The target is a PTS EIIA type-4 domain-containing protein from Acidobacteriota, possibly a single domain of it: MTIPVLIVSHGELAQRLLESAHAISGQDHDTCPVPIHALCVDWRADAGEAADLIEARVRRLDEEHGEGVLILTQMFGDTPCNSALRASGAANAAVVTGVNLPMVLSLCCGAPDLDLPDLADWIWSNGRRSIQLAASGSSPQPE

The starting binder is a 63-residue minibinder: SKKSYEQFDFLVRFIASLYGIDDDELLQRIVDEVYAEVGDDQERIQKALRALFVVFEEIAEAN

Computed backbone of the complex, before any changes:
């Protein structure tokens, strides 16, 4: 079973994330174990038009694969996120916000065979776990 | 190849980092042993990386 992933962003962010993950993993669209797509929404797009575009893409992907669609979006509360949430209410989709390069890279490395809710949780967990405070910037500690 | 080995090494350590695993001796052994089995075969590399998500999660939970 394969659940397609749709990255939705303003501008070119979604496409650049996907390109970077491919370069790092050595995968491409044909070799990546998960079908990952980028949908870049014009900054000037009306919110209703953006939601309709996302919903149409989600329905097409779900028709093709049949097991739902995972949507990865930028920031909670921005137009792409709100449009994706609206689309997910009308279609078989889950939404994870705060997309980062480690999330996309994890999918390219090999997502487990999970259903839609569990895959969304897995990516949400990986996104959080990938963020580390690598150097706090505080005063040197004794010893 | 050297490039393929270095990419594999990075990806193994990336996955390990998601589970808080930073034992360099363990990771170096995993990288070397698994790469000896899979070499530059991209399908086998991909399957190994997918399995490591499971393995590293199990290691993290055992601690």
């Amino acid at each position: 079973m394969t659940i397609p992933v749709l990255i939705v962003s303003h501008g070119e962010l979604a496409q650049r994330l996907l390109e970077s993950a491919h370069a790092i993993s050595g995968q491409d669209h044909d070799t990546c174990p998960v079908p990952i797509h980028a949908l870049c929404v014009d900054w000037r797009a009306d919110a209703g038009e953006a939601a309709d575009l996302i919903e149409a893409r989600v329905r097409r992907l779900d028709e093709e694969h049949g097991e739902g669609v995972l949507i990865l979006t930028q920031m909670f509360g921005d137009t792409p996120c709100n449009s994706a949430l609206r689309a997910s209410g009308a279609a078989n989709a889950a939404v994870v916000t705060g997309v980062n390069l480690p999330m996309v890279l994890s999918l390219c490395c090999g997502a487990p065979d999970l259903d839609l809710p569990d895959l969304a949780d897995w990516i949400w967990s990986n996104g959080r776990r990938s963020i580390q405070l690598a150097a706090s910037g505080s005063s040197p500690q004794p010893e | 190849s050297k490039k393929s080995y270095e990419q594999f090494d990075f990806l193994v350590r990336f996955i390990a980092s998601l589970y808080g695993i930073d034992d360099d001796e363990l990771l170096q052994r995993i990288v070397d042993e698994v790469y000896a089995e899979v070499g530059d075969d991209q399908e086998r590399i991909q399957k190994a990386l997918r399995a490591l998500f499971v393995v590293f999660e199990e290691i993290a939970e055992a601690n």

The site combines helical target residues, including Ile24, Ser25, Pro102, Leu105, Ser106, Trp122, Asn126, Arg129 and Ser130, with loops carrying Gln27, Pro33 and Cys109 to Asp113. The binder meets it through helix 1 (Gln7 to Tyr19) and helix 3 (Gln46 to Phe53). All structures and binding effects here are model predictions, and experiments might show otherwise. Each design modifies the current lead, initially the starting binder, and is compared with it.

With L18F, predicted affinity decreases. Leu18 on helix 1 lies against the target's Asn126 and Ser130, and phenylalanine also reaches Pro102 and Ser106. The added contact does not explain the loss, though a rigid ring may fit less comfortably.

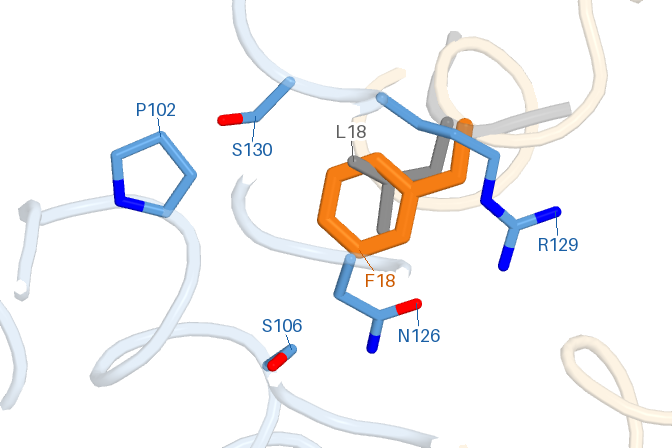
L18F beside target Pro102, Ser106, Asn126 and Ser130, with the old side chain gray, the new one orange and target residues blue. Dashes in these pictures mark polar contacts in a single prediction; a bond that most other predictions lack is treated as absent in the text.

L18F+F53A sends computed binding sharply down, and the model cannot place the binder reliably. Alanine removes the helix 3 ring that covers the target's Ser106, Cys109 and Trp122. Since L18F alone is milder, losing this ring probably adds to the damage.

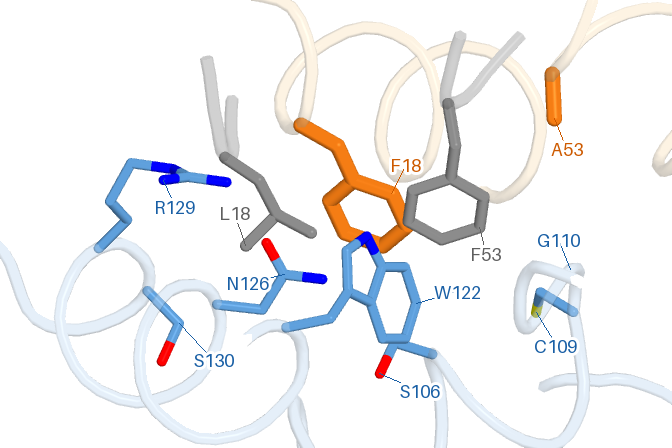
L18F+F53A with target Ser106, Cys109, Trp122 and Asn126.

F14M+Q46R is less likely to bind, by the model. Phe14 on helix 1 touches the target's Pro102, Leu105 and Cys109, whereas methionine retains only Leu105. On helix 3, Arg46 still meets target Pro33 but lacks glutamine's hydrogen bonds to Gln27 and the Thr31 backbone. Either change could be responsible.

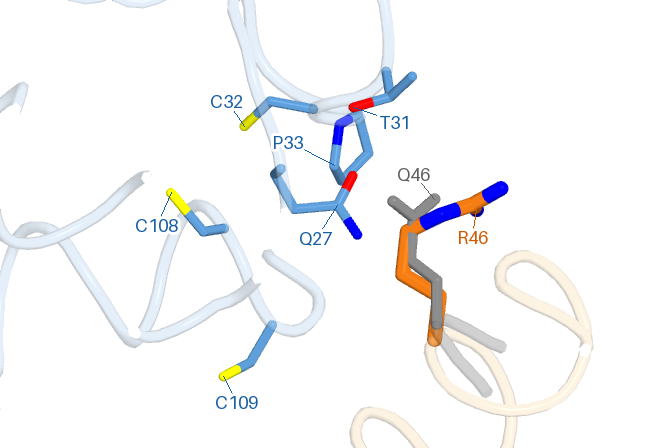
Q46R with target Gln27, Thr31 and Pro33.

F14Y+L49E gives a large predicted loss, with no dependable binding arrangement. Tyrosine adds a hydroxyl to a ring in nonpolar surroundings, and glutamate puts a charge where Leu49 of helix 3 meets the target's Cys109. Both groups may be costly to bury.

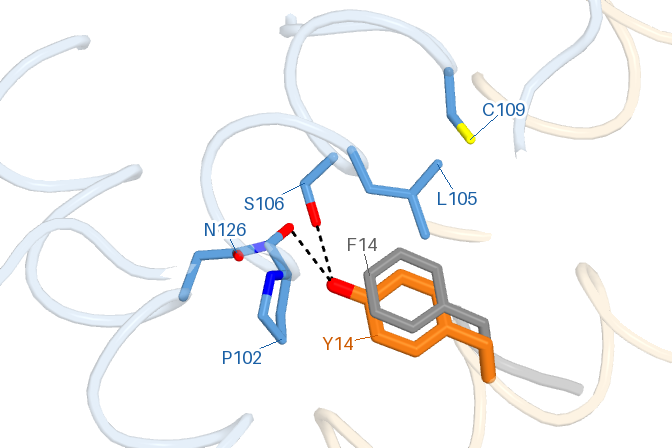
F14Y with target Pro102, Leu105 and Cys109.

R50Q leaves computed binding essentially unchanged. Glutamine preserves this helix 3 position's contact with the target's Gly110 and adds a hydrogen bond to the Ala111 backbone, without evident benefit. The starting binder remains the current lead.

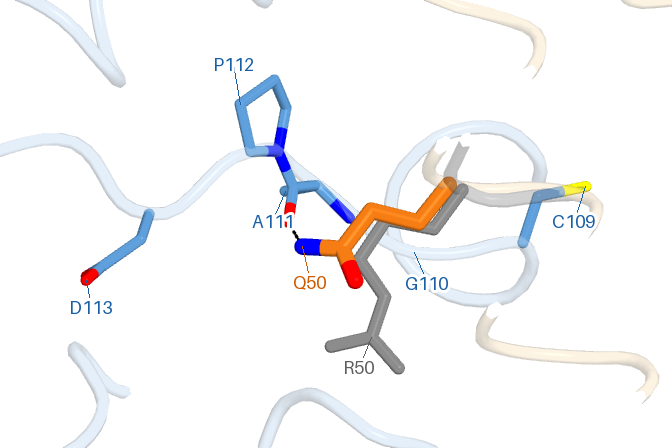
R50Q with target Gly110, Ala111 and Pro112.

With F53W, predicted affinity increases. Tryptophan keeps phenylalanine's contacts with the target's Ser106 and Trp122, extends to Asn126, and exchanges packing against Cys109 for a hydrogen bond to its backbone. The binder's Gln46 now bonds to the backbone of target Cys108 and Gly110. The indole plausibly suits this spot by combining a broad face with an NH donor. This design becomes the current lead.

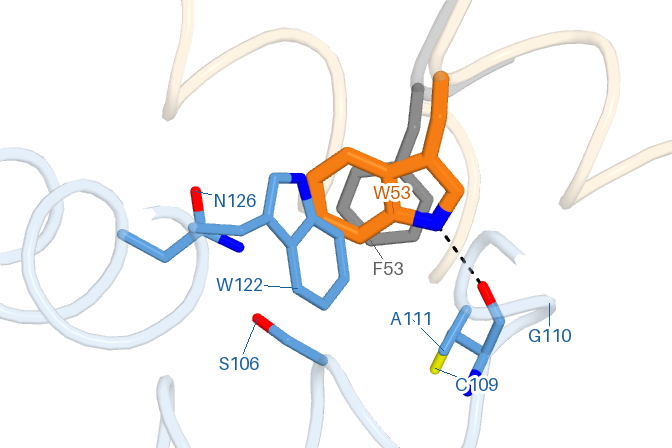
F53W with target Ser106, Cys109, Trp122 and Asn126.

F14W produces a steep predicted loss. The larger ring retains the target's Pro102 and Leu105 and adds Ser106, but binder Leu11 leaves target Ser25, Leu18 leaves Asn126, and Gln46 loses its bond to Cys108. The extra bulk seems to unsettle its neighbours.

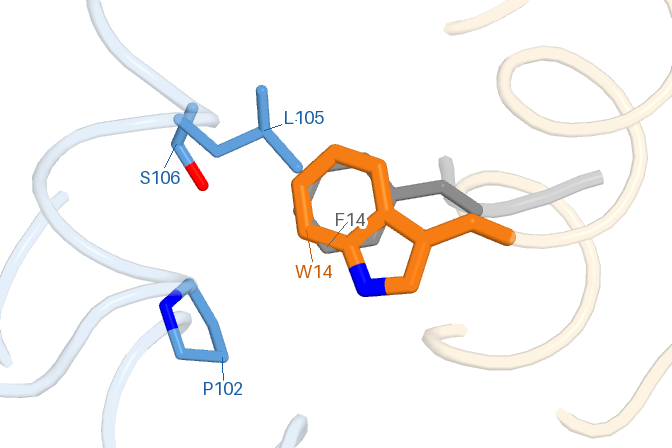
F14W with target Pro102, Leu105 and Ser106.

For Q46L+R50F, computed binding goes far down. Leu46 rests against the target's Gln27 and Pro33, and Phe50 against Gly110 to Pro112, but neither side chain can form the former hydrogen bonds to backbone at Cys108, Gly110 and Ala111. Binder Trp53 also loses its bond to target Cys109. This loop appears to need polar partners.

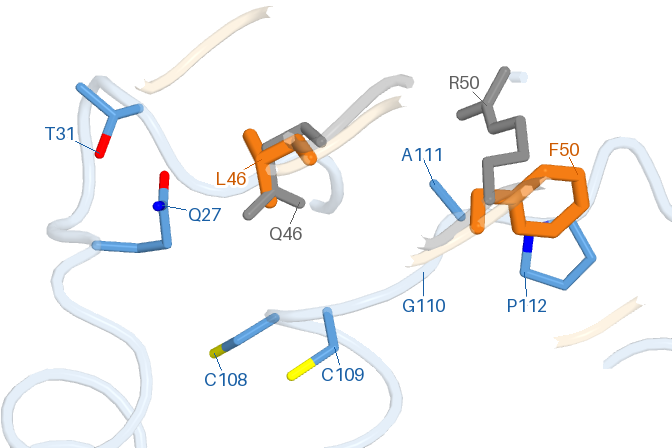
Q46L+R50F with target Gln27, Cys108, Gly110, Ala111 and Pro112.

Q46N+W53F lowers predicted affinity. The shorter Asn46 bonds to the target's Gln27 and Thr31 instead of Cys108 and Gly110, while Phe53 gives up Asn126 and the bond to Cys109. Reversing the earlier gain at position 53 could suffice, so asparagine's own effect is uncertain.

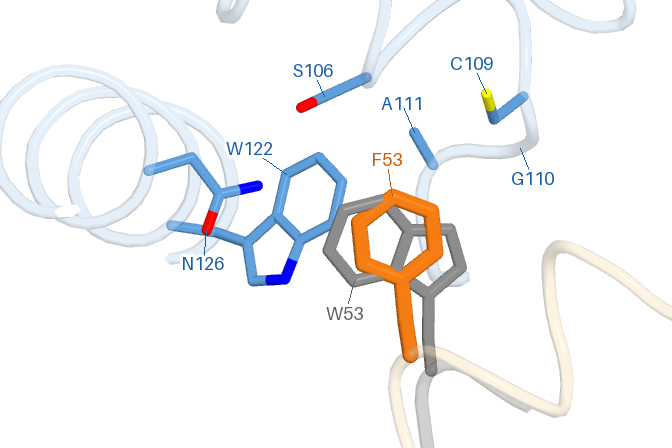
W53F with target Ser106, Cys109, Trp122 and Asn126.

L18S+L49K is much less likely to bind, by the model, which finds no trustworthy placement. Serine strips away most of the side chain lying against the target's Asn126 and Ser130, and lysine brings charge to the contact with Cys109. Their contributions cannot be separated.

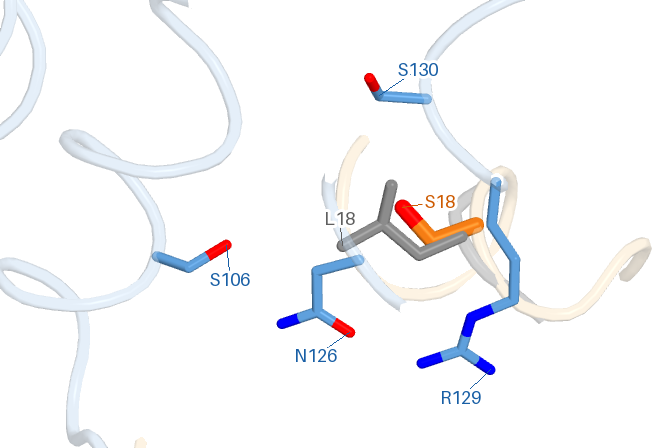
L18S, laid onto the earlier design's pose, with target Asn126, Arg129 and Ser130.

After I15Y, computed binding drops heavily, and the binder's position becomes uncertain. Ile15 on helix 1 only grazes the target's Cys109. A tyrosine there may crowd the interface or disturb the binder's own packing.

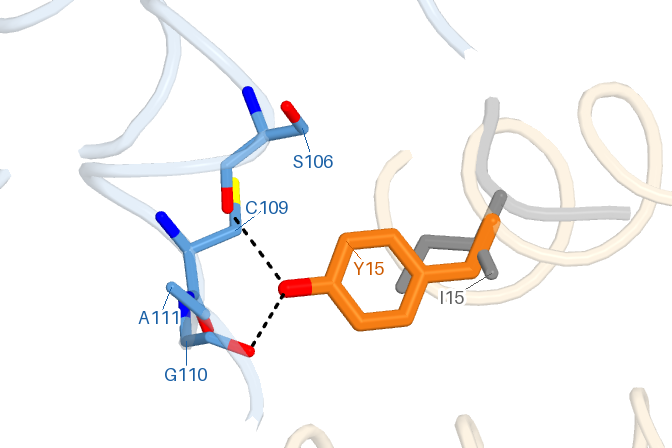
I15Y with target Ser106, Cys109 and Gly110.

L49A brings a predicted loss. Leucine sits against the target's Cys109, whereas alanine scarcely reaches Cys109 or Gly110. Binder Gln7 also loses its bond to target Ile24, and Leu11 its contact with Ser25, suggesting that leucine's bulk helps seat both helices.

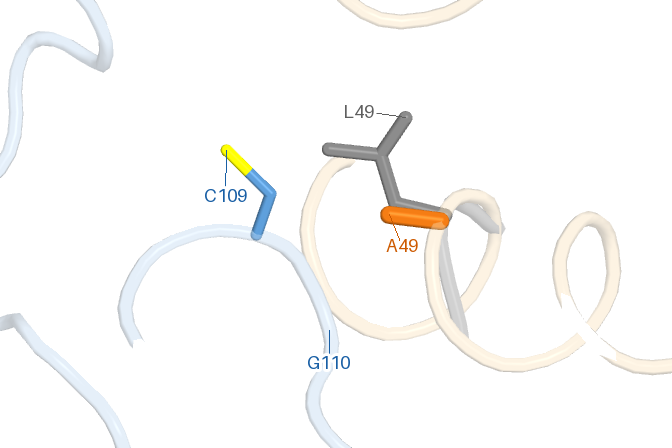
L49A with target Cys109 and Gly110.

R50Q, now made alongside Trp53, raises predicted affinity. Arginine and glutamine both touch the target's Gly110 and bond to the Ala111 backbone, so the contacts do not explain the gain. Its earlier neutral result suggests that the effect depends on context. Gln50 joins the current lead.

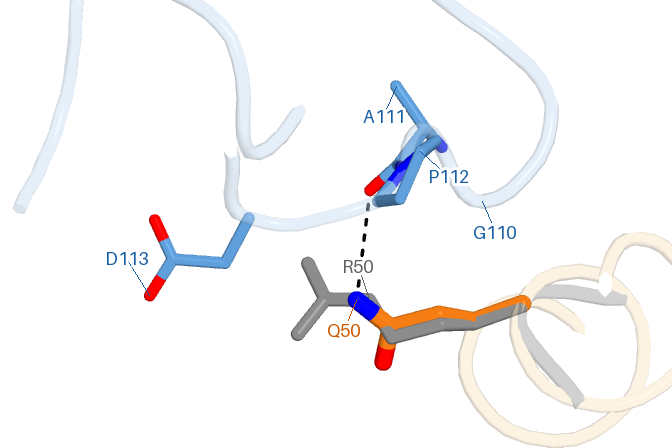
R50Q with target Gly110, Ala111, Pro112 and Asp113.

With L18Q+Q50R, predicted affinity decreases greatly. Gln18 keeps the target's Ser130 and a backbone hydrogen bond to Arg129 but loses Asn126. Arg50 makes the same contacts as glutamine, yet undoes the preceding gain. The size of the decline suggests a further cost from replacing leucine with a polar side chain.

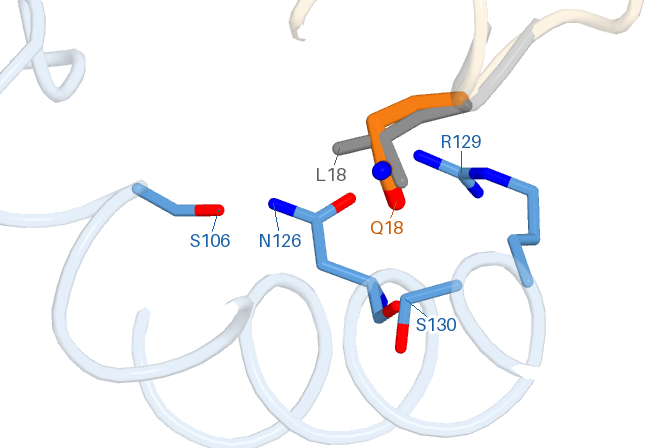
L18Q with target Asn126, Arg129 and Ser130.

Q7R+Q42N yields a predicted gain. On helix 1, Arg7 preserves glutamine's hydrogen bond to the target's Ile24 backbone and also lies along Ser25 and Gly26. On helix 3, Asn42 maintains the bond to target Gln27 with a shorter side chain. Arginine's added reach may help, but neither substitution is tested alone. Both enter the current lead.

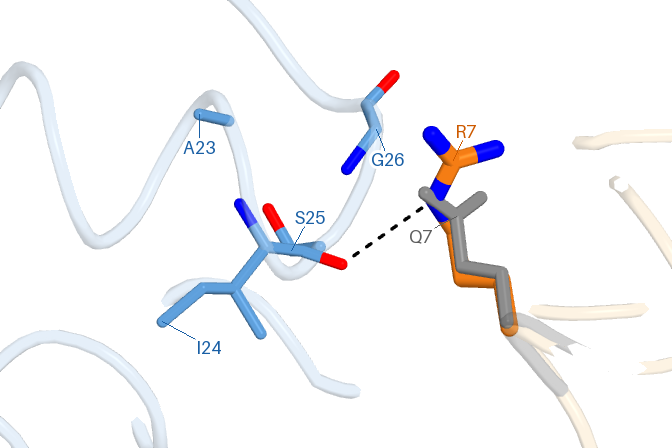
Q7R with target Ile24, Ser25 and Gly26.

Computed binding falls steeply with F14M+Y19P, and no convincing complex emerges. The substitutions remove the rings that meet the target's Pro102 and Leu105, and Arg129, respectively. Proline, lacking a backbone NH, may also distort this end of helix 1.

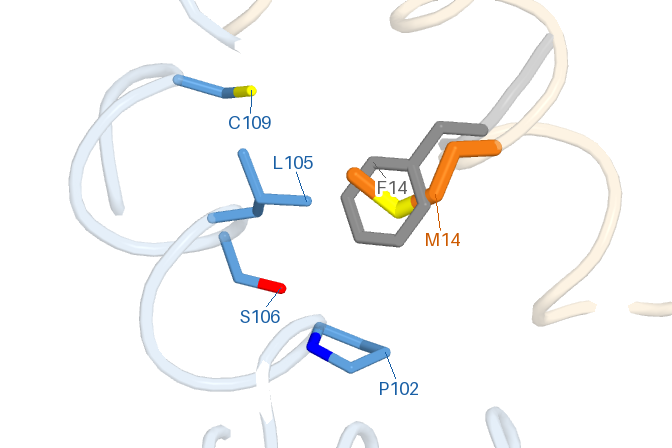
F14M with target Pro102, Leu105 and Ser106.

I15M+N42S is less likely to bind, by the model. Met15 meets the target's Cys109 more fully than isoleucine does, but Ser42 loses the bond to Gln27. Binder Gln46 and Trp53 also lose their bonds to the target backbone at Cys108 to Gly110, which may outweigh the added packing.

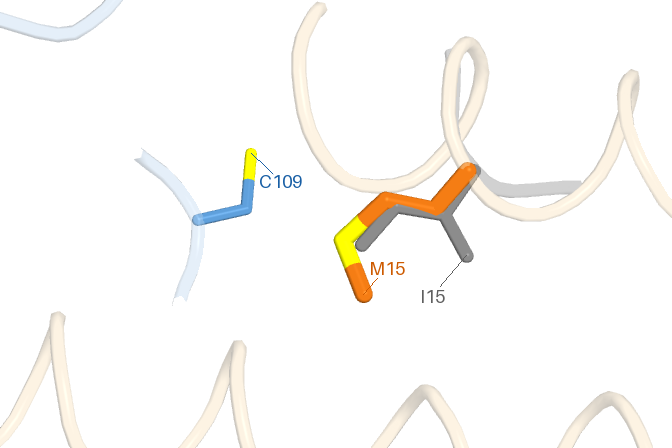
I15M with target Cys109.

S17N makes no appreciable difference to predicted affinity. At this helix 1 position, both serine and asparagine merely brush the target's Gln132, consistent with a peripheral role. Ser17 is retained.

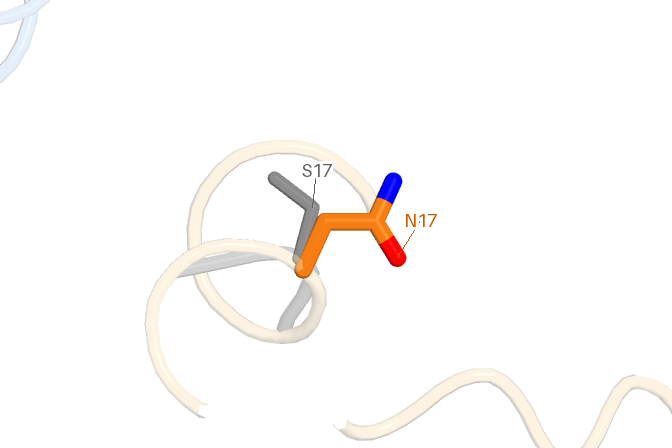
S17N, with no target residue close enough to be drawn.

W53L causes a large predicted loss. Leucine touches the target's Trp122 and Pro112 but gives up Ser106, Asn126 and the hydrogen bond to Cys109. Binder Gln46 and Gln50 lose their bonds to target Gly110 and Ala111, so the indole probably helps hold helix 3 against this loop.

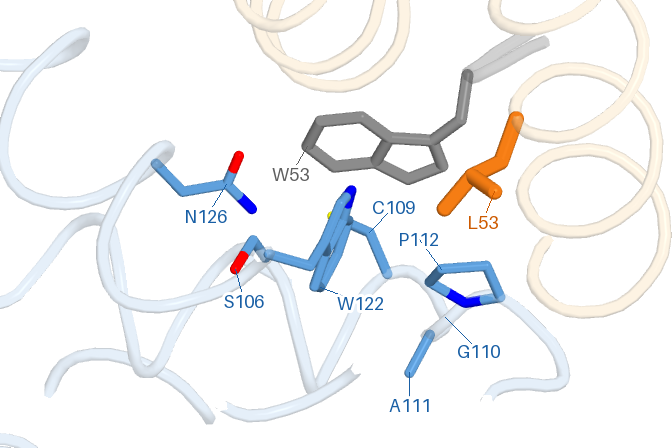
W53L with target Ser106, Cys109, Pro112, Trp122 and Asn126.

The best design is Q7R+Q42N+R50Q+F53W, with computed binding far above that of the starting binder and a confidently predicted interface: SKKSYERFDFLVRFIASLYGIDDDELLQRIVDEVYAEVGDDNERIQKALQALWVVFEEIAEAN

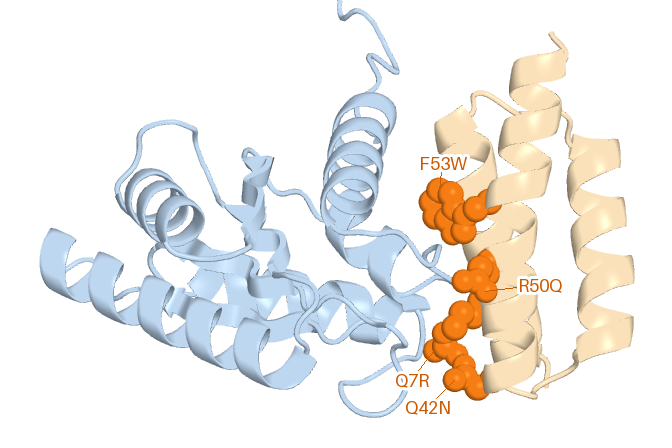
The whole final complex, with the target pale blue, the binder pale orange and side chains that differ from the start as orange spheres.

The predictions favor a binder that covers the target's helical surface with well-fitted hydrophobic side chains and offers hydrogen bonds to its loops. On helix 3, position 53 does best with tryptophan, spanning target Ser106, Trp122 and Asn126 while bonding to the Cys109 backbone. Leucine at 49 covers target Cys109, and glutamines at 46 and 50 engage the surrounding backbone. An amide at 42 reaches target Gln27.

On helix 1, the predictions favor phenylalanine at 14 against target Pro102 and Leu105, leucine at 18 against Asn126 and Ser130, and isoleucine at 15. Arginine at 7, beside target Ile24 to Gly26, is supported only together with Asn42. Binder Phe10, Leu11 and Tyr19 complete the interface, though none is varied alone.

The model disfavors larger rings at 14, 15 and 18, and small or aliphatic replacements at 53, as well as trimming Leu49. Combined substitutions also argue, less directly, against charge at 49, polar residues at 18, proline at 19 and a hydrophobic pair at 46 and 50. Added contact alone is a poor guide to predicted affinity, particularly when it comes at the expense of hydrogen bonds to the target's Cys108 to Ala111 backbone.